How does a small protein grip a surface that mixes exposed backbone, greasy side chains and charges of both signs? It has to pair with the backbone, cover the grease and leave the charges solvated or partnered, all in one fold. Our target, a NIPSNAP domain-containing protein from an unclassified Mesorhizobium, poses just that problem. Nothing here comes from the bench: structures and binding effects alike are computed.

The target: MTGVVVIQIHHLRSGAEADFAGNFETDAVPVLIGASGRLLGAFITEHAENSFPRLPVRLSENVFIAVTGFDSPEAHASYEAAVAASPQWQAADVTWRTETLRLTPTSQSLLR

Our starting binder, with 73 residues: GRRRRPVRYLVAVELPADATPADYERALREIREAIEAIEEIEGVPIDEVERWDVRRVGGPLRIYLVTLTRRVR

The predicted pose of the binder on its target:
């Protein structure tokens, strides 16, 4: 993987996870593909109790997280512009957080 | 300023839906090993670790998603 990997973290109201994930699949993924991006993973908060050995995780945060990849910073910018212009996706959005990530060869691959 | 962006790394450790204590211990070990490897390569410590307990959309797998942040030179 070369280029840009981005993590987008949406903080959601309680109970909004399934609808947001569905709207992402329907409304954002086609835009992502149109910008030559790749969906590397999409995740929602696990509400089952964190059991042994109880990792110190961010509790009470209700999130949808998308990890996306792009061949270049320009492709990433195109996706962000297209998403900002999409009326359907904006209606589902409550909070954004975007980070640029570095993948390392020493980490277990998370991407499928 | 705005020109100083932290370097972030992503580690994900998958757990079966019916994870055992041994599975959790393995996951913690994998995260610790990833941090140690990054610190060795970069020559500086990881500054911040953020963890989310998540599930892949559409699947049963539980995932510890971990972001690691290193100071900008």
């Amino acid at each position: 993987m070369t280029g840009v990997v981005v993590i987008q973290i949406h903080h959601l109201r309680s109970g909004a996870e399934a609808d947001f994930a569905g709207n992402f699949e329907t409304d954002a993924v086609p835009v992502l593909i149109g910008a030559s991006g790749r969906l590397l993973g999409a995740f929602i908060t696990e509400h089952a109790e964190n059991s042994f050995p109880r990792l110190p995780v961010r509790l009470s945060e209700n999130v949808f997280i998308a990890v996306t990849g792009f061949d270049s910073p320009e492709a990433h910018a195109s996706y962000e512009a297209a998403v900002a212009a999409s009326p359907q996706w904006q209606a589902a959005d409550v909070t954004w957080r975007t980070e640029t990530l570095r993948l390392t060869p020493t980490s277990q691959s998370l991407l499928r | 300023g705005r020109r100083r962006r932290p370097v972030r790394y992503l580690v994900a450790v998958e757990l079966p839906a019916d994870a055992t204590p041994a599975d959790y211990e393995r996951a913690l070990r994998e995260i610790r090993e990833a941090i140690e490897a990054i610190e060795e390569i970069e020559g500086v410590p990881i500054d911040e670790v953020e963890r989310w307990d998540v599930r892949r959309v559409g699947g049963p797998l539980r995932i510890y998603l971990v972001t690691l942040t290193r100071r900008v030179r």

At the outset, binder strand 1 hydrogen-bonds to the backbone of target R102, and strand 2 to that of target I44, E46 and R58. The binder's helix lies against target F52 and L55.

If L28E+Y64L is applied to the binder, predicted binding goes up. Both new side chains still touch target L55. Strand 3 gives up the tyrosine's hydrogen bond to target N50, but binder D53 makes one instead. Either swap could be responsible, and both enter the running best.

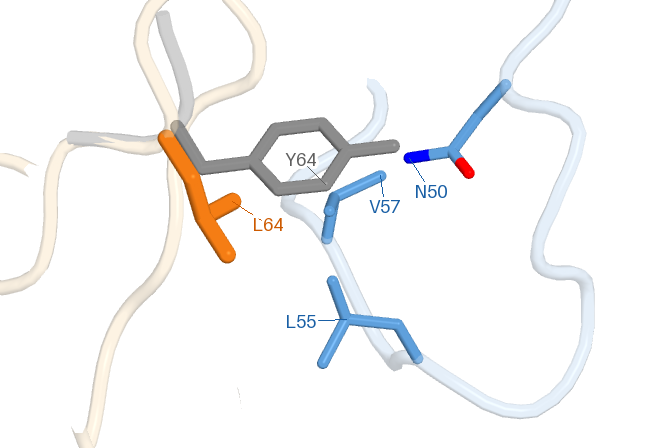
Y64L beside target N50, L55 and V57, with the old side chain gray, the new one orange and the target blue. These views use one predicted model apiece and draw its polar contacts as dashes; the discussion ignores those that don't recur across predictions.

Engineered into the running best, R8F+R51I tightens modelled binding. On strand 1, F8 keeps the backbone bond to target R102 and adds packing against target E99. On strand 2, I51 still covers target P56 and V57. Shedding two positive charges may suit this arginine-bearing surface, and we keep both swaps.

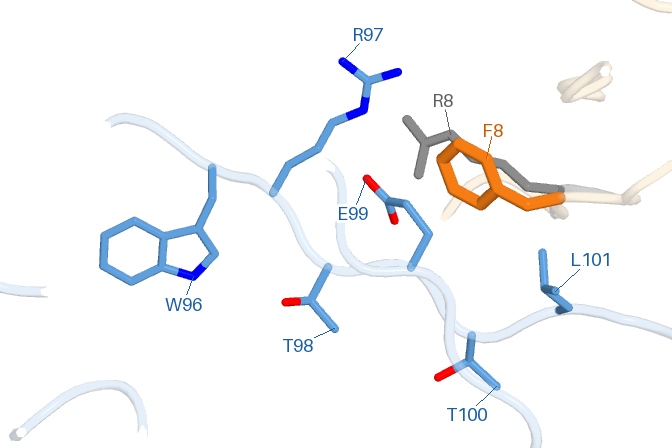
R8F beside target R97, E99 and L101.

Predicted affinity after I38E+E50Y stands far below that of the running best. The tyrosine forfeits E50's salt bridges to target R58 and R97, while E38, on the helix, meets target Q108. The binder shifts, and its F8 loses the backbone bond to target R102. Lost charge pairing and a newly charged helix position are both suspects.

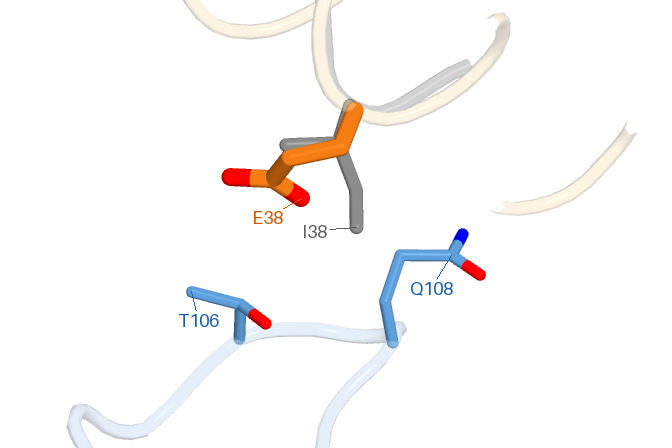
I38E near target T106 and Q108, with the old binder laid onto the new pose.

With Y9T+R56K, the modelled complex seems about as tightly bound. The small threonine leaves target R102 and T104 for S109, and the lysine rests on target F43 as the arginine did. This mutant also shifts and loses F8's backbone bond, so that loss need not be costly. The running best stays, as it does after any tie.

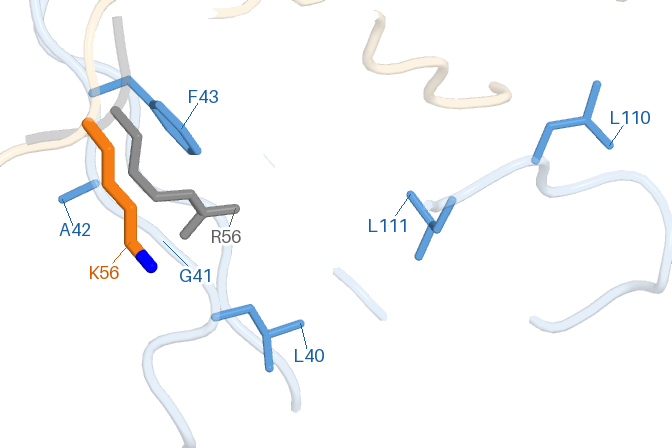
R56K beside target F43 and L110.

What D53A+I63M produces is essentially unaltered predicted binding. Alanine stops packing on target E46 but keeps the backbone bond, which needs no particular side chain. Methionine takes over isoleucine's contact with target F43, one greasy group for another.

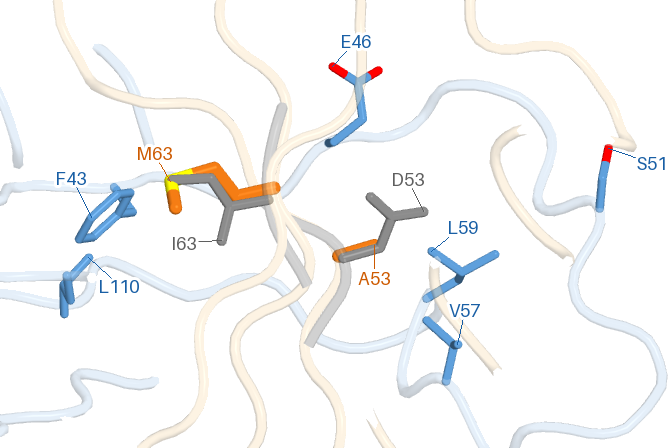
D53A+I63M near target F43, E46 and L110.

Apply V44E+I63V+T67V, and computed binding rises. On strand 3, V63 touches target L110 as well as F43, while V67 only grazes the target. Loop position 44 makes no lasting contact before or after. Binder W52 also gains a hydrogen bond to target E61. We can't apportion the credit, and all three go forward.

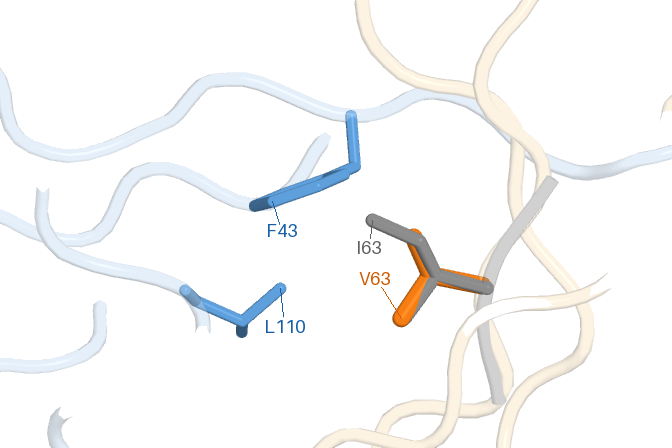
I63V beside target F43 and L110.

Built into the running best, E28F+W52R roughly preserves predicted binding. F28 stays on target L55 but loses the glutamate's salt bridge to target R54. R52 abandons the tryptophan's packing on target I9, V63 and I65, and sits near target R58 and R97. Its new salt bridge to target E61 may compensate.

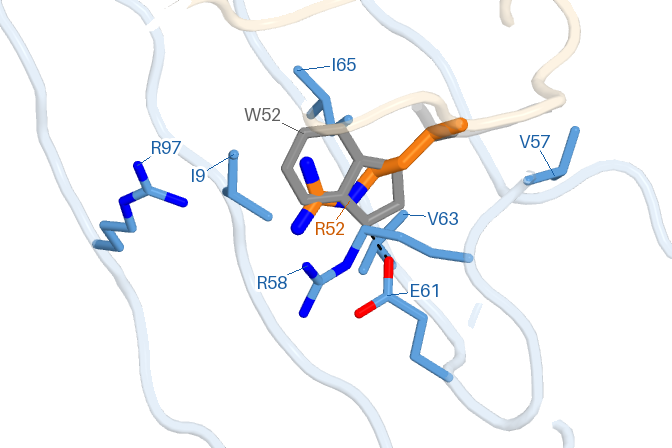
W52R among target I9, R58, E61, I65 and R97.

Modelled affinity after P21M+V57L stands about level with the running best's. Methionine reaches from the helix onto target F52. In the loop after strand 2, leucine trades target A21 and F43 for I44 and F64, apparently relocating contact more than improving it.

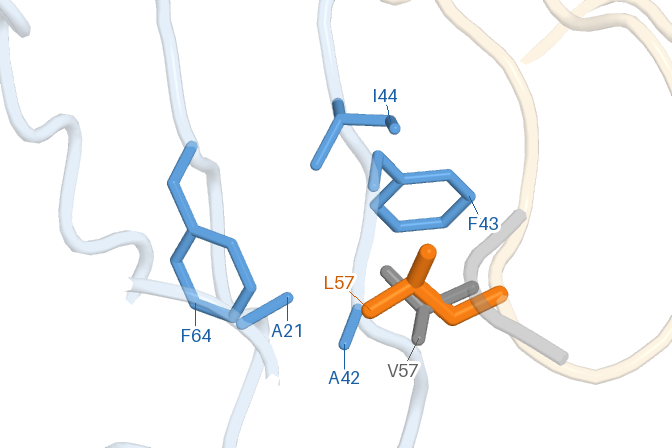
V57L near target A21, F43, I44 and F64.

With F8Y+A34L, the complex seems just as tight in the prediction. Tyrosine repeats phenylalanine's contacts, so its hydroxyl appears to add nothing. Leucine extends from the helix to target T106 and L110, to no evident benefit.

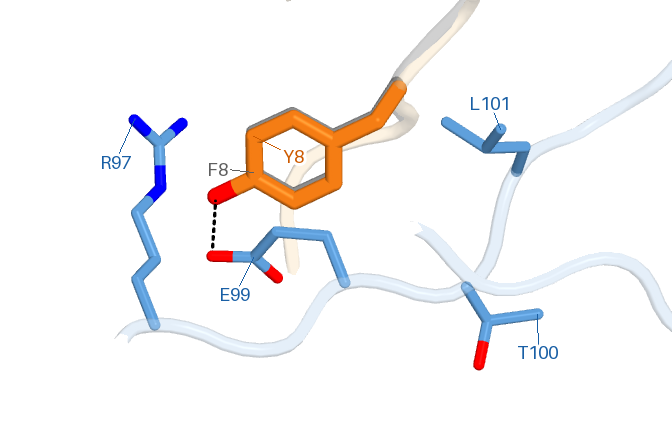
F8Y beside target R97, E99 and L101.

What R62P+R70Q produces is much weaker computed binding. Glutamine removes a positive charge near target R102, which ought to help. But position 62 leaves target E46 for L110, and binder A12 loses its own contact with that leucine. Proline, rigid and lacking an amide hydrogen, plausibly distorts strand 3, though it isn't tried alone.

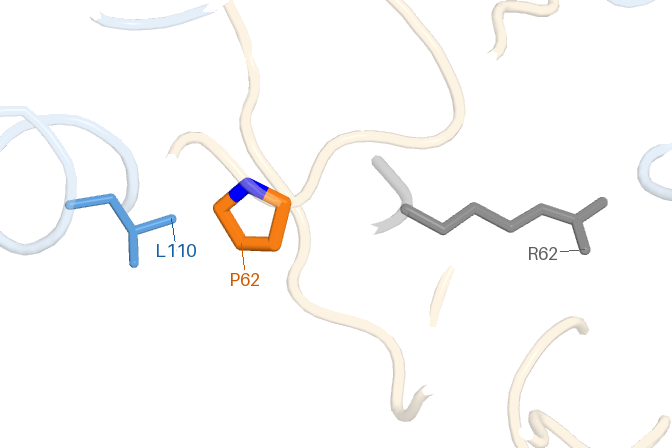
R62P near target L110, with the old binder laid onto the new pose.

If we apply T20I+L64M, predicted binding stays flat. Loop position 20 has no persistent contact either way, and methionine merely brushes target N50, L55 and V57, so little changes at the interface.

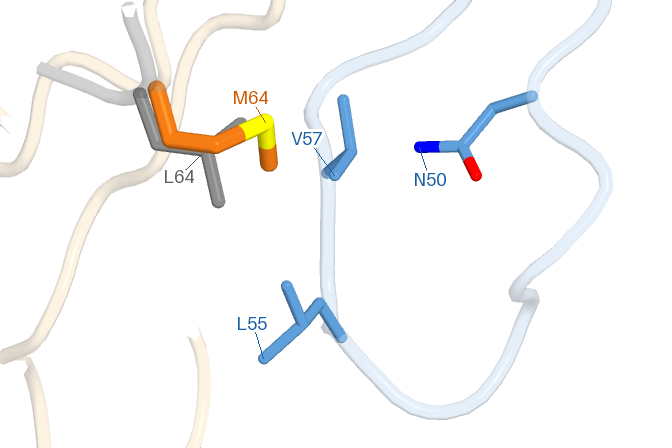
L64M near target N50, L55 and V57.

Introduced into the running best, D53N+R55L leaves modelled binding about the same. The asparagine adds contact with target F52, and the leucine replaces a salt bridge to target E46 with packing. Both retain their backbone bonds, which may matter more than the charges.

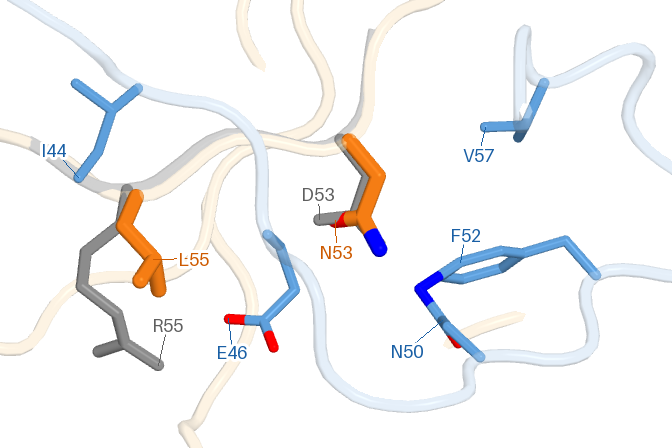
D53N+R55L near target I44, E46 and F52.

Expected affinity after E25S+V54F falls far below that of the running best. The helix serine hardly meets target F52. On strand 2, phenylalanine keeps valine's contacts with target F43 and I44 and adds T45, V63 and I65. More contact, then, is no guarantee: the ring may crowd the paired strands, or serine may weaken the helix.

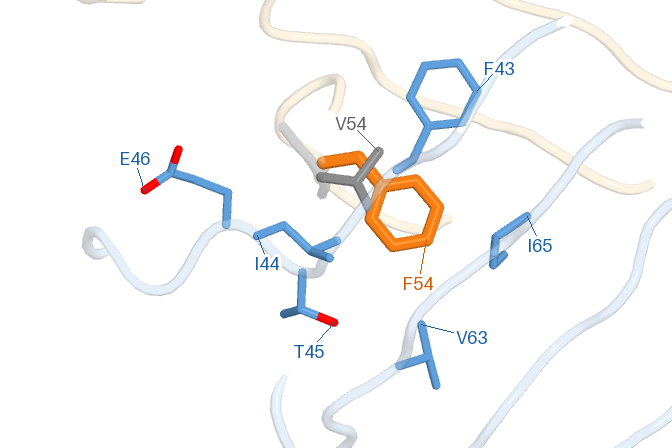
V54F among target F43, I44, T45, V63 and I65.

With A12I+E42V+R62Y, the predicted complex seems no tighter or looser. I12 extends its packing from target L110 to L111, V42 drops the salt bridge to target R102, and Y62 stays on target E46. So position 62 can apparently do without arginine.

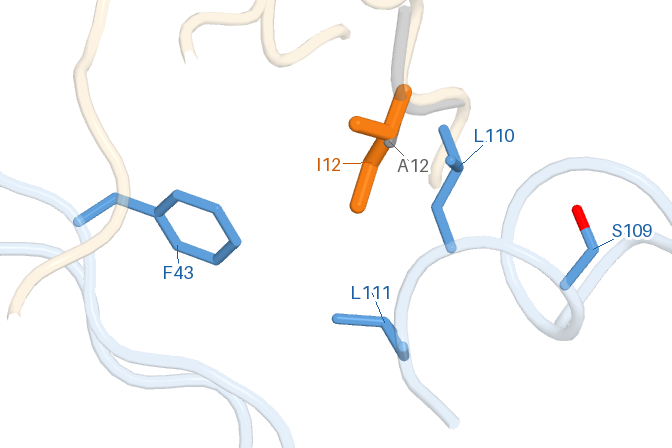
A12I beside target L110 and L111.

What V57F+V66L produces is tighter modelled binding. The loop phenylalanine keeps the backbone bond to target A42 and spreads over target A21, G22 and E25, where small helix residues offer a flat seat for a ring. L66, like the valine before it, has no stable contact, making F57 the likelier contributor. Both join the running best.

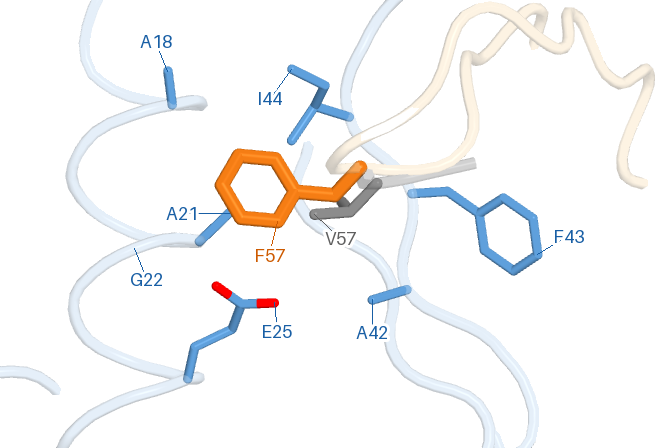
V57F against target A21, G22, E25, A42 and I44.

If E28F+A37L+R56I is applied, predicted binding goes down. F28 gains target F52 at the expense of the salt bridge to R54, L37 only skims target P105 and T106, and I56 stays on target F43. Binder Y24 and R62 lose their contacts with target S51. Since E28F appeared earlier in a neutral mutant, these contacts don't identify a culprit.

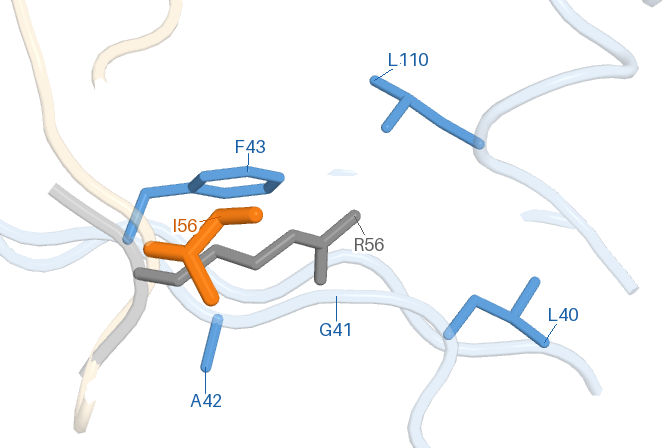
R56I beside target A42, F43 and L110.

The best design overall thus carries R8F+L28E+V44E+R51I+V57F+I63V+Y64L+V66L+T67V. It is predicted to bind far better than the start, with a confidently modelled interface.

Its sequence: GRRRRPVFYLVAVELPADATPADYERAEREIREAIEAIEEIEGEPIDEVEIWDVRRFGGPLRVLLLVLTRRVR

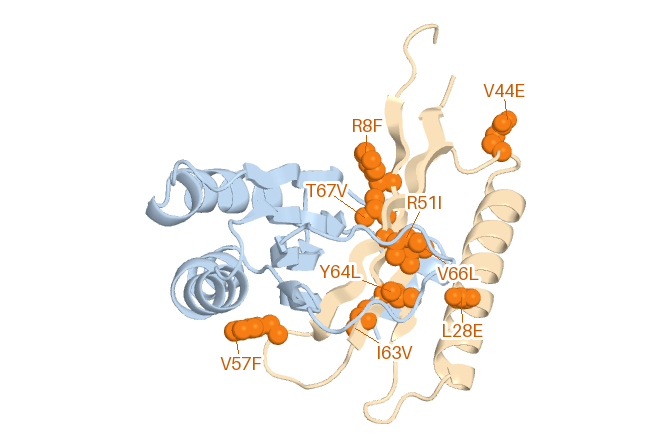
The final complex, target pale blue and binder pale orange, with side chains that differ from the start as orange spheres.

So what does this target want? The predictions favor a binder whose positions 51, 53, 55 and 57 pair with the target's backbone, with considerable freedom of side chain at 53 and 55. They favor an aromatic ring at binder 57 against the target's helix, a compact hydrophobe at 51, a ring at 8, and modest hydrophobes at 54 and 63 around target F43. Glutamates at binder 28 and 50 complement the target's arginines, although no single salt bridge is shown to be essential.

The predictions argue against a bulky ring at binder 54, proline at 62, and charging 38 while neutralizing 50. Each of those warnings, like each gain, comes from combined swaps, so treat it as an inference. And added grease often brings no predicted benefit: what seems to count is whether the target has a place for it.